# Tuning a minibinder for a putative gamma-glutamylcyclotransferase

The target is a putative gamma-glutamylcyclotransferase from Methanocella.

Target sequence: MFNTIFVYGTLRDPDVLSRLLRRVPPMKPARVEGYRKYFDHDAGYPMAIKEKGSVIEGALMTGIGSRDLSTLDDYEGVRKGLYKRITVQVLPAGSKTPVEAFMYVKGSSGDL

Starting binder: DDDDDERDRDVRRFIDLIREARRLFLRLYLAARNGLGPEGIEGVTPEALEALRAAGDADDGYMYFFERIIRIYIERLLYQ

Co-folded model of the target and the binder:
Amino acid sequence: MFNTIFVYGTLRDPDVLSRLLRRVPPMKPARVEGYRKYFDHDAGYPMAIKEKGSVIEGALMTGIGSRDLSTLDDYEGVRKGLYKRITVQVLPAGSKTPVEAFMYVKGSSGDL
Amino acid sequence: DDDDDERDRDVRRFIDLIREARRLFLRLYLAARNGLGPEGIEGVTPEALEALRAAGDADDGYMYFFERIIRIYIERLLYQ
């Protein structure tokens, strides 16, 4: 099973991906509507929140197996509540047809 | 398998270092906002100070500064 993830922060960095996954997965430009990227001063981290009319520009990362997904969840502090992983509709660049992907957004607690 | 165990330890070490970089970044950011210098904060590099000065107070500035700090720590790990 391979997953698709929309990334908009440091997970776009090939050096980060190489260290986490020992490879740089395929990525292509994409955007998600209905979300805004901002710096969360309580968490000290860039976050995404729902906001009608807003757009986040980023990338769709593909080819992510369950072990890699677990590693990315660890990096994003999902078990500590820093980010949470949700399912969203994402528009790849040059497409009018959205695809379903995971996305990391503001979690329930930013510093556990 | 020994190779899998070593990879898992390396990944966890990298994640721990990135989390420490995040904490340092937050301390530097809060110090700057409160008008305090970064003196006495362990692990401060000239590159981190440069990125902090360039960031300003806007959300884009903070995201740029954050990404620069992470890149600095990655470079240190790659070239040690």
């Amino acid at each position: 099973m391979f997953n698709t993830i929309f990334v908009y922060g440091t997970l776009r960095d090939p050096d980060v991906l190489s260290r986490l996954l020992r490879r740089v997965p395929p990525m292509k430009p994409a955007r998600v509507e209905g979300y805004r990227k901002y710096f969360d001063h309580d968490a000290g981290y860039p976050m995404a929140i729902k906001e009608k009319g807003s757009v986040i520009e980023g990338a769709l990362m593909t080819g992510i197996g369950s072990r890699d997904l677990s590693t990315l969840d660890d990096y994003e502090g999902v078990r500590k509540g820093l980010y949470k992983r949700i399912t969203v509709q994402v528009l790849p660049a040059g497409s009018k047809t959205p695809v379903e992907a995971f996305m990391y957004v503001k979690g329930s607690s930013g510093d556990l | 398998d020994d190779d899998d165990d070593e990879r898992d330890r390396d990944v966890r070490r990298f994640i721990d270092l990135i989390r420490e970089a995040r904490r340092l970044f937050l301390r530097l950011y809060l110090a700057a906002r409160n008008g305090l210098g970064p003196e006495g904060i362990e692990g401060v590099t000239p590159e981190a100070l440069e990125a902090l000065r360039a960031a300003g107070d806007a959300d884009d500035g903070y995201m740029y500064f954050f990404e620069r700090i992470i890149r600095i720590y990655i470079e240190r790990l790659l070239y040690q």

All structures and binding effects here are computed, not measured in a laboratory.

## 1. F66N

Problem: What consequence does F66N, in binder helix 3, have for binding?

Solution: Essentially none is predicted, and the starting design remains the current lead. Binder F66 rests against target T10, Y45 and P46. The smaller, polar asparagine keeps only P46, and binder M63 loses its own contact with that proline. The contacts do not explain why these losses cost so little.

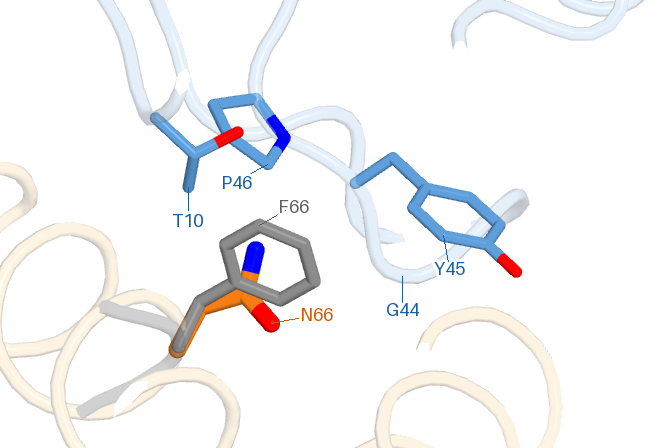
F66N near target T10, Y45 and P46, with the old side chain gray, the new one orange and target residues blue. In every panel, a dashed line is a polar contact in that particular model; a bond that most other predictions lack is treated as absent in the text.

## 2. R22L and I74H

Problem: What happens to binding if we go with R22L in helix 1 and I74H in helix 3?

Solution: Predicted binding gets much weaker. In the current lead, binder R22 lies against target Y45, and binder I74 against target D15 and V16. The mutant cannot be placed reliably. Losing a positive charge or introducing a polar ring could each be responsible.

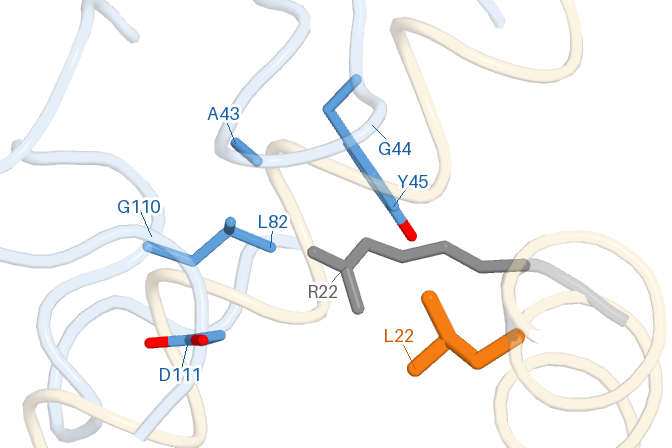
R22L overlaid on the earlier design's pose, near target G44, Y45 and L82.

## 3. I18M, R22M, L26I and L78W

Problem: Does the mutant with I18M, R22M and L26I in helix 1 and L78W in helix 3 retain less affinity than the current lead?

Solution: Yes, it is predicted to retain less. Binder I18 and R22 meet target Y75 and Y45, respectively. Binder L26 only grazes target H41 and G44, as binder L78 does target R19. All four replacements are hydrophobic, so shape or lost charge may matter, but the mutant's placement is too uncertain to tell.

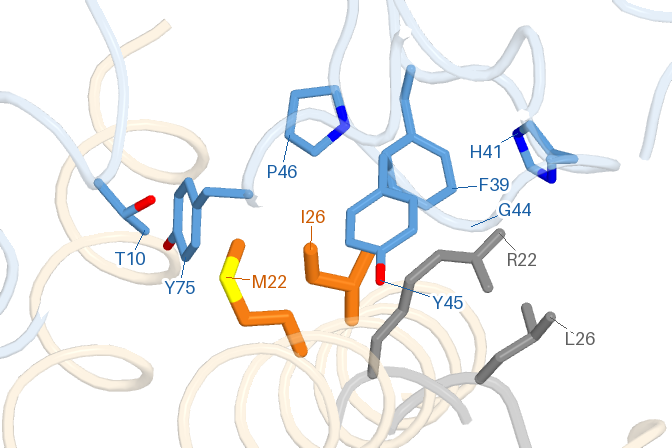
R22M and L26I near target H41, G44, Y45 and Y75.

## 4. R12D and M63Q

Problem: What consequence do R12D in helix 1 and M63Q in helix 3 have for binding?

Solution: Modelled binding becomes weaker. Binder R12 forms a salt bridge with target D74, which aspartate would tend to repel. Binder M63 nestles against target K37 and P46, where a polar amide may fit poorly. Both explanations are inferences, since the mutant has no dependable bound structure.

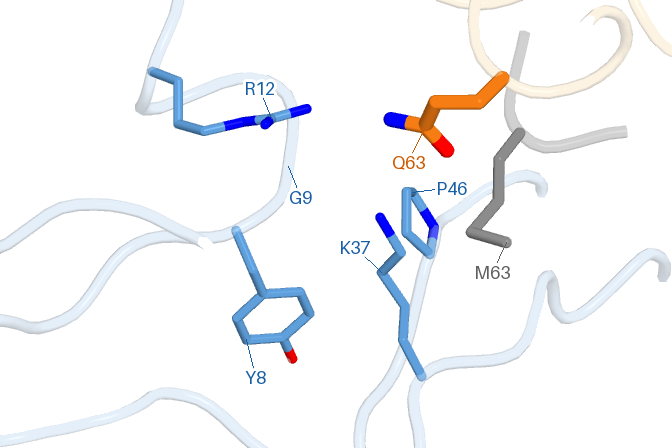
M63Q near target R12, K37 and P46.

## 5. V11F

Problem: What happens to binding if we go with V11F in helix 1?

Solution: It is predicted to get far weaker. Binder V11 makes a hydrophobic contact with target L20. Phenylalanine is also hydrophobic but much bulkier, so crowding is a plausible cause, although the ring's contacts remain unresolved.

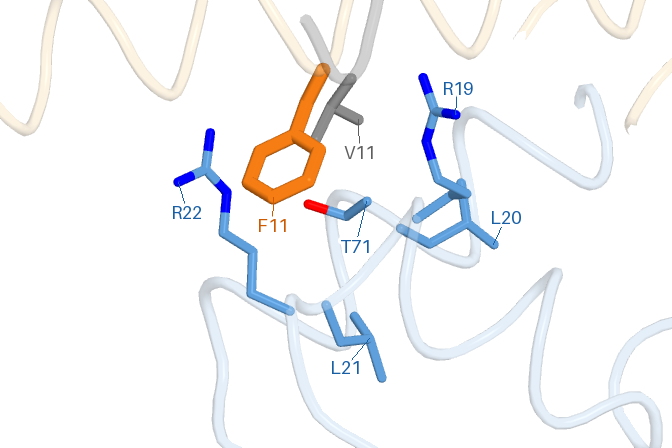
V11F overlaid on the earlier design's pose, near target L20, L21 and T71.

## 6. R7G and R22S

Problem: Does the mutant with R7G and R22S, both in helix 1, retain less affinity than the current lead?

Solution: Yes, its computed affinity is lower. Binder R7 touches the like-charged target R22. Glycine would remove that repulsion, but also the contact, and it tends to loosen helices. Serine at binder position 22 may be too short to reach target Y45. No trustworthy placement emerges to check either idea.

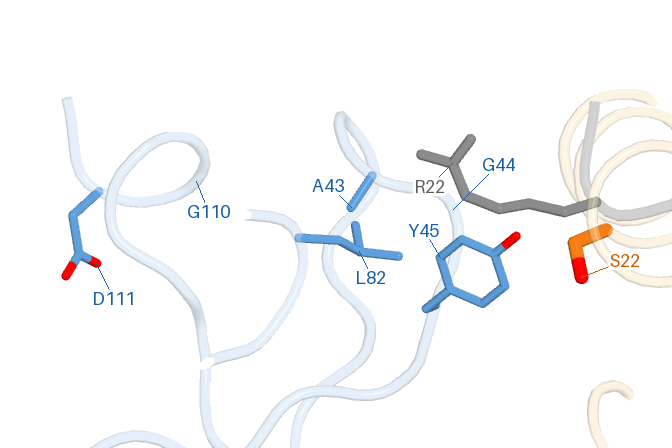
R22S near target G44, Y45 and L82.

## 7. D10K

Problem: What consequence does D10K in helix 1 have for binding?

Solution: Binding is expected to become weaker. Binder D10 forms a salt bridge with target R22. The mutant's position is uncertain, but lysine probably turns that attraction into repulsion.

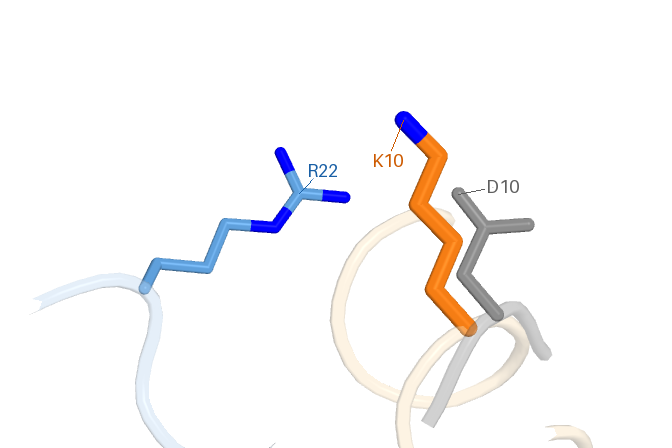
D10K overlaid on the earlier design's pose, beside target R22.

## 8. R19Q and M63I

Problem: What happens if we go with R19Q in helix 1 and M63I in helix 3?

Solution: Predicted binding improves, and this mutant becomes the current lead. Binder R19 hydrogen-bonds to the backbone of target D74 but sits near the positive target K80. Neutral glutamine gives up both bond and repulsion, just brushing target Y75. Branched binder I63 keeps methionine's contacts with target K37 and P46 and adds Y38 and F39.

Elsewhere, binder R22 gains a hydrogen bond to the target Y75 backbone, binder E67 a salt bridge to target K37, and binder I70 a contact with target T10. Charge relief, closer packing or both may account for the gain.

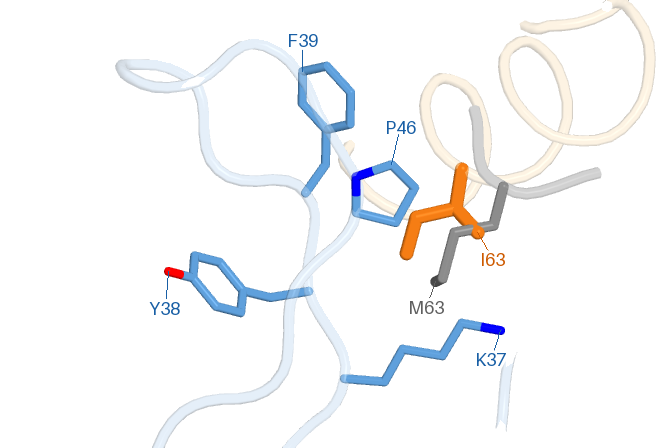
M63I near target K37, Y38, F39 and P46.

## 9. D5G, F66Y, I74T and L77F

Problem: Does the mutant with D5G in helix 1 and F66Y, I74T and L77F in helix 3 retain less affinity than the current lead?

Solution: No, it is predicted to hold more, and all four substitutions carry forward. Binder Y66 keeps an aromatic ring against target Y45 and P46. Binder T74 settles against target D15 and V16, which isoleucine only skims in the previous lead, and binder F77, like leucine, leans on target R19. Position 5 has no lasting contact either way.

Binder L78 also gains packing with target R19, while binder D4 loses a salt bridge to target R67. Threonine may suit its partly polar surroundings, but no substitution can be credited alone.

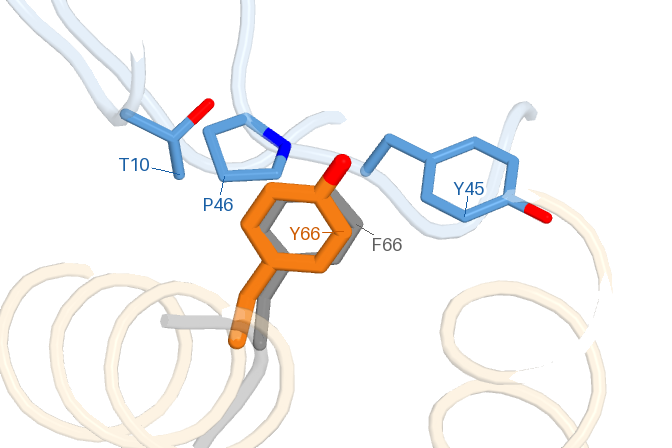
F66Y near target T10, Y45 and P46.

## 10. D8K, R33H, E67D and R71P

Problem: What consequence do D8K and R33H in helix 1, with E67D and R71P in helix 3, have for binding?

Solution: Computed binding becomes much weaker. In the current lead, salt bridges join binder D8 to target R67, binder E67 to target R12 and K37, and binder R71 to target D13 and D15. Binder R33 hydrogen-bonds to the target H41 backbone. Reversing a charge, shortening side chains and putting proline in a helix could all disrupt these links, though the mutant yields no reliable complex.

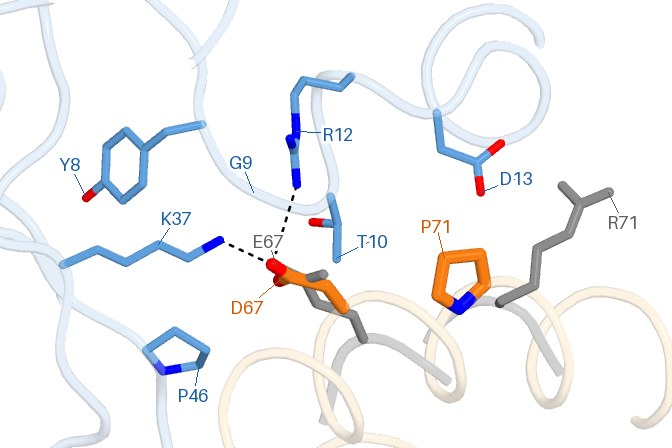
E67D and R71P near target T10, R12, D13 and K37.

## 11. I15Q and F25L

Problem: What happens to binding if we go with I15Q and F25L in helix 1?

Solution: It gets far weaker in the prediction. Binder I15 tucks against target L20, D74 and Y75, and binder F25 against target F39 and Y45. The new contacts are unknown, but glutamine may bury a polar group, and leucine gives up ring-to-ring packing.

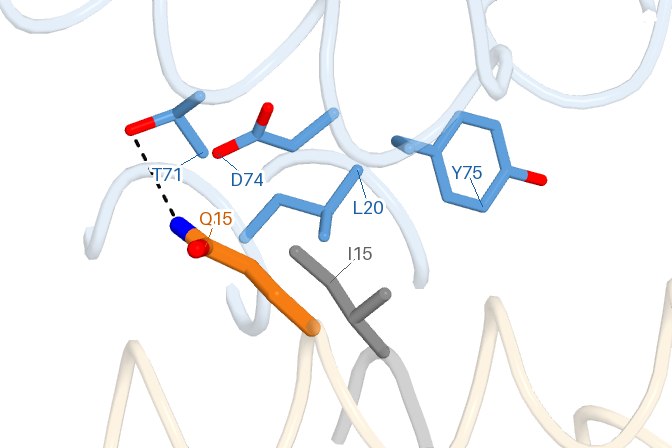
I15Q near target L20, T71, D74 and Y75.

## 12. G61L

Problem: Does the mutant with G61L in helix 3 retain less affinity than the current lead?

Solution: Yes, its modelled affinity falls. Neither residue touches the target consistently, and binder Q19 even gains a hydrogen bond to target K80. The contacts leave this result unexplained.

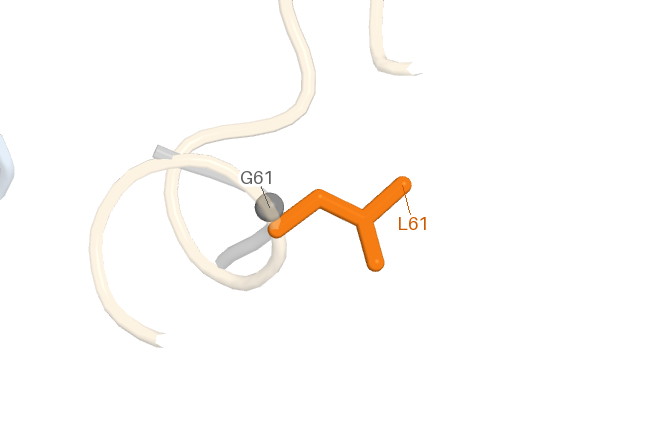
G61L, with no target residue close enough to be drawn.

## 13. I70S and Y79A

Problem: What consequence do I70S and Y79A in helix 3 have for binding?

Solution: Predicted binding becomes much weaker. Binder I70 presses against target T10, which the smaller serine hardly reaches. Position 79 has no persistent target contact before or after. Binder R22 also loses a salt bridge with target E76, and binder L78 its packing with target R19. Lost bulk at position 70 may unsettle the interface, though Y79A could affect the binder's fold.

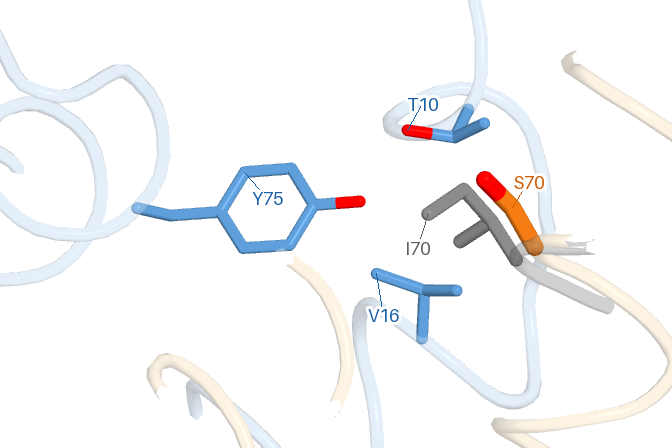
I70S near target T10, V16 and Y75.

## 14. F14Y, Q19P, R22K and I63L

Problem: What happens if we go with F14Y, Q19P and R22K in helix 1 and I63L in helix 3?

Solution: Binding is expected to weaken greatly. Binder F14 covers target V16, R19 and L20; binder R22 engages target Y45, Y75 and E76; and binder I63 fits against target K37, Y38, F39 and P46. Even similar side chains might spoil these fits. Binder Q19 only grazes the target, but proline could distort its helix. The mutant's arrangement is uncertain, and the causes cannot be separated.

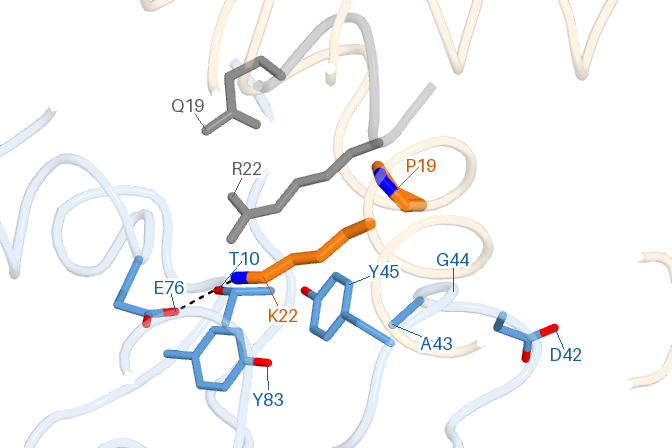
R22K and Q19P near target Y45, E76 and Y83.

## 15. L78I

Problem: Does the mutant with L78I in helix 3 retain less affinity than the current lead?

Solution: No, it is computed to hold more, and it becomes the current lead. Both side chains lie against target D15 and R19, so the contacts alone do not explain the gain. Branching nearer the backbone may give a better fit.

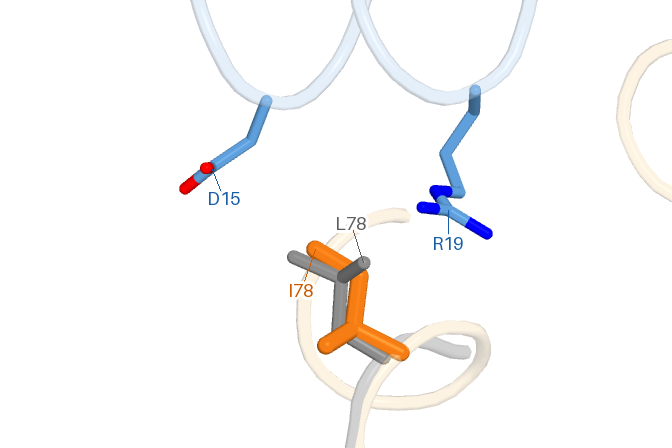
L78I near target D15 and R19.

## 16. R33A

Problem: What consequence does R33A in helix 1 have for binding?

Solution: Predicted binding becomes weaker. Binder R33 only brushes target H41 in the current lead, and alanine makes no lasting contact. That light touch, or arginine's charge, may contribute more than it appears to.

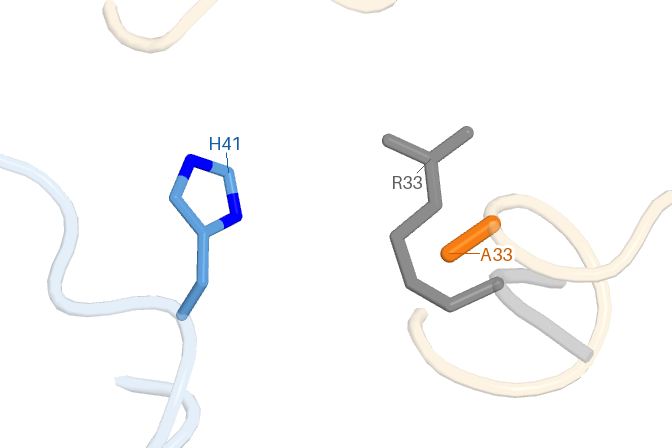
R33A beside target H41.

## What this target wants from a binder

The best design is mutant 15, carrying D5G, R19Q, M63I, F66Y, I74T, L77F and L78I. It is predicted to bind far better than the start, with a confidently modelled interface.

Final binder: DDDDGERDRDVRRFIDLIQEARRLFLRLYLAARNGLGPEGIEGVTPEALEALRAAGDADDGYIYFYERIIRIYTERFIYQ

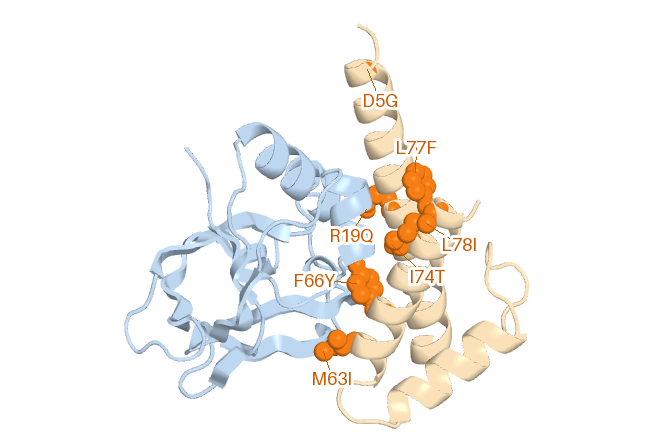
The final complex, with the target pale blue, the binder pale orange and side chains that differ from the start as orange spheres.

On binder helix 1, the predictions favor compact V11 and hydrophobic F14, I15 and I18 over the patch around target L20 and Y75, with aromatic F25 and Y29 beside target F39. They also favor binder R22, which reaches target Y45, Y75, E76 and L82. Every mutant replacing it fares worse, though none changes it alone.

On helix 3, they favor isoleucine at 63 against target K37 to F39, at 70 against target T10, and at 78 against target D15 and R19. Binder Q19, I63, Y66, T74 and F77 are supported only in combinations, and position 66 tolerates asparagine in the starting design.

Complementary charges complete the interface: binder D8, R12 and R71 pair with target R67, D74 and D13, respectively, and binder E67 with target R12 and K37. Single substitutions argue against a bulky ring at binder position 11, lysine at 10, leucine at 61 and alanine at 33. Less directly, the predictions disfavor reversing the paired charges, placing polar residues at 15 or 70, and putting proline in either contact helix.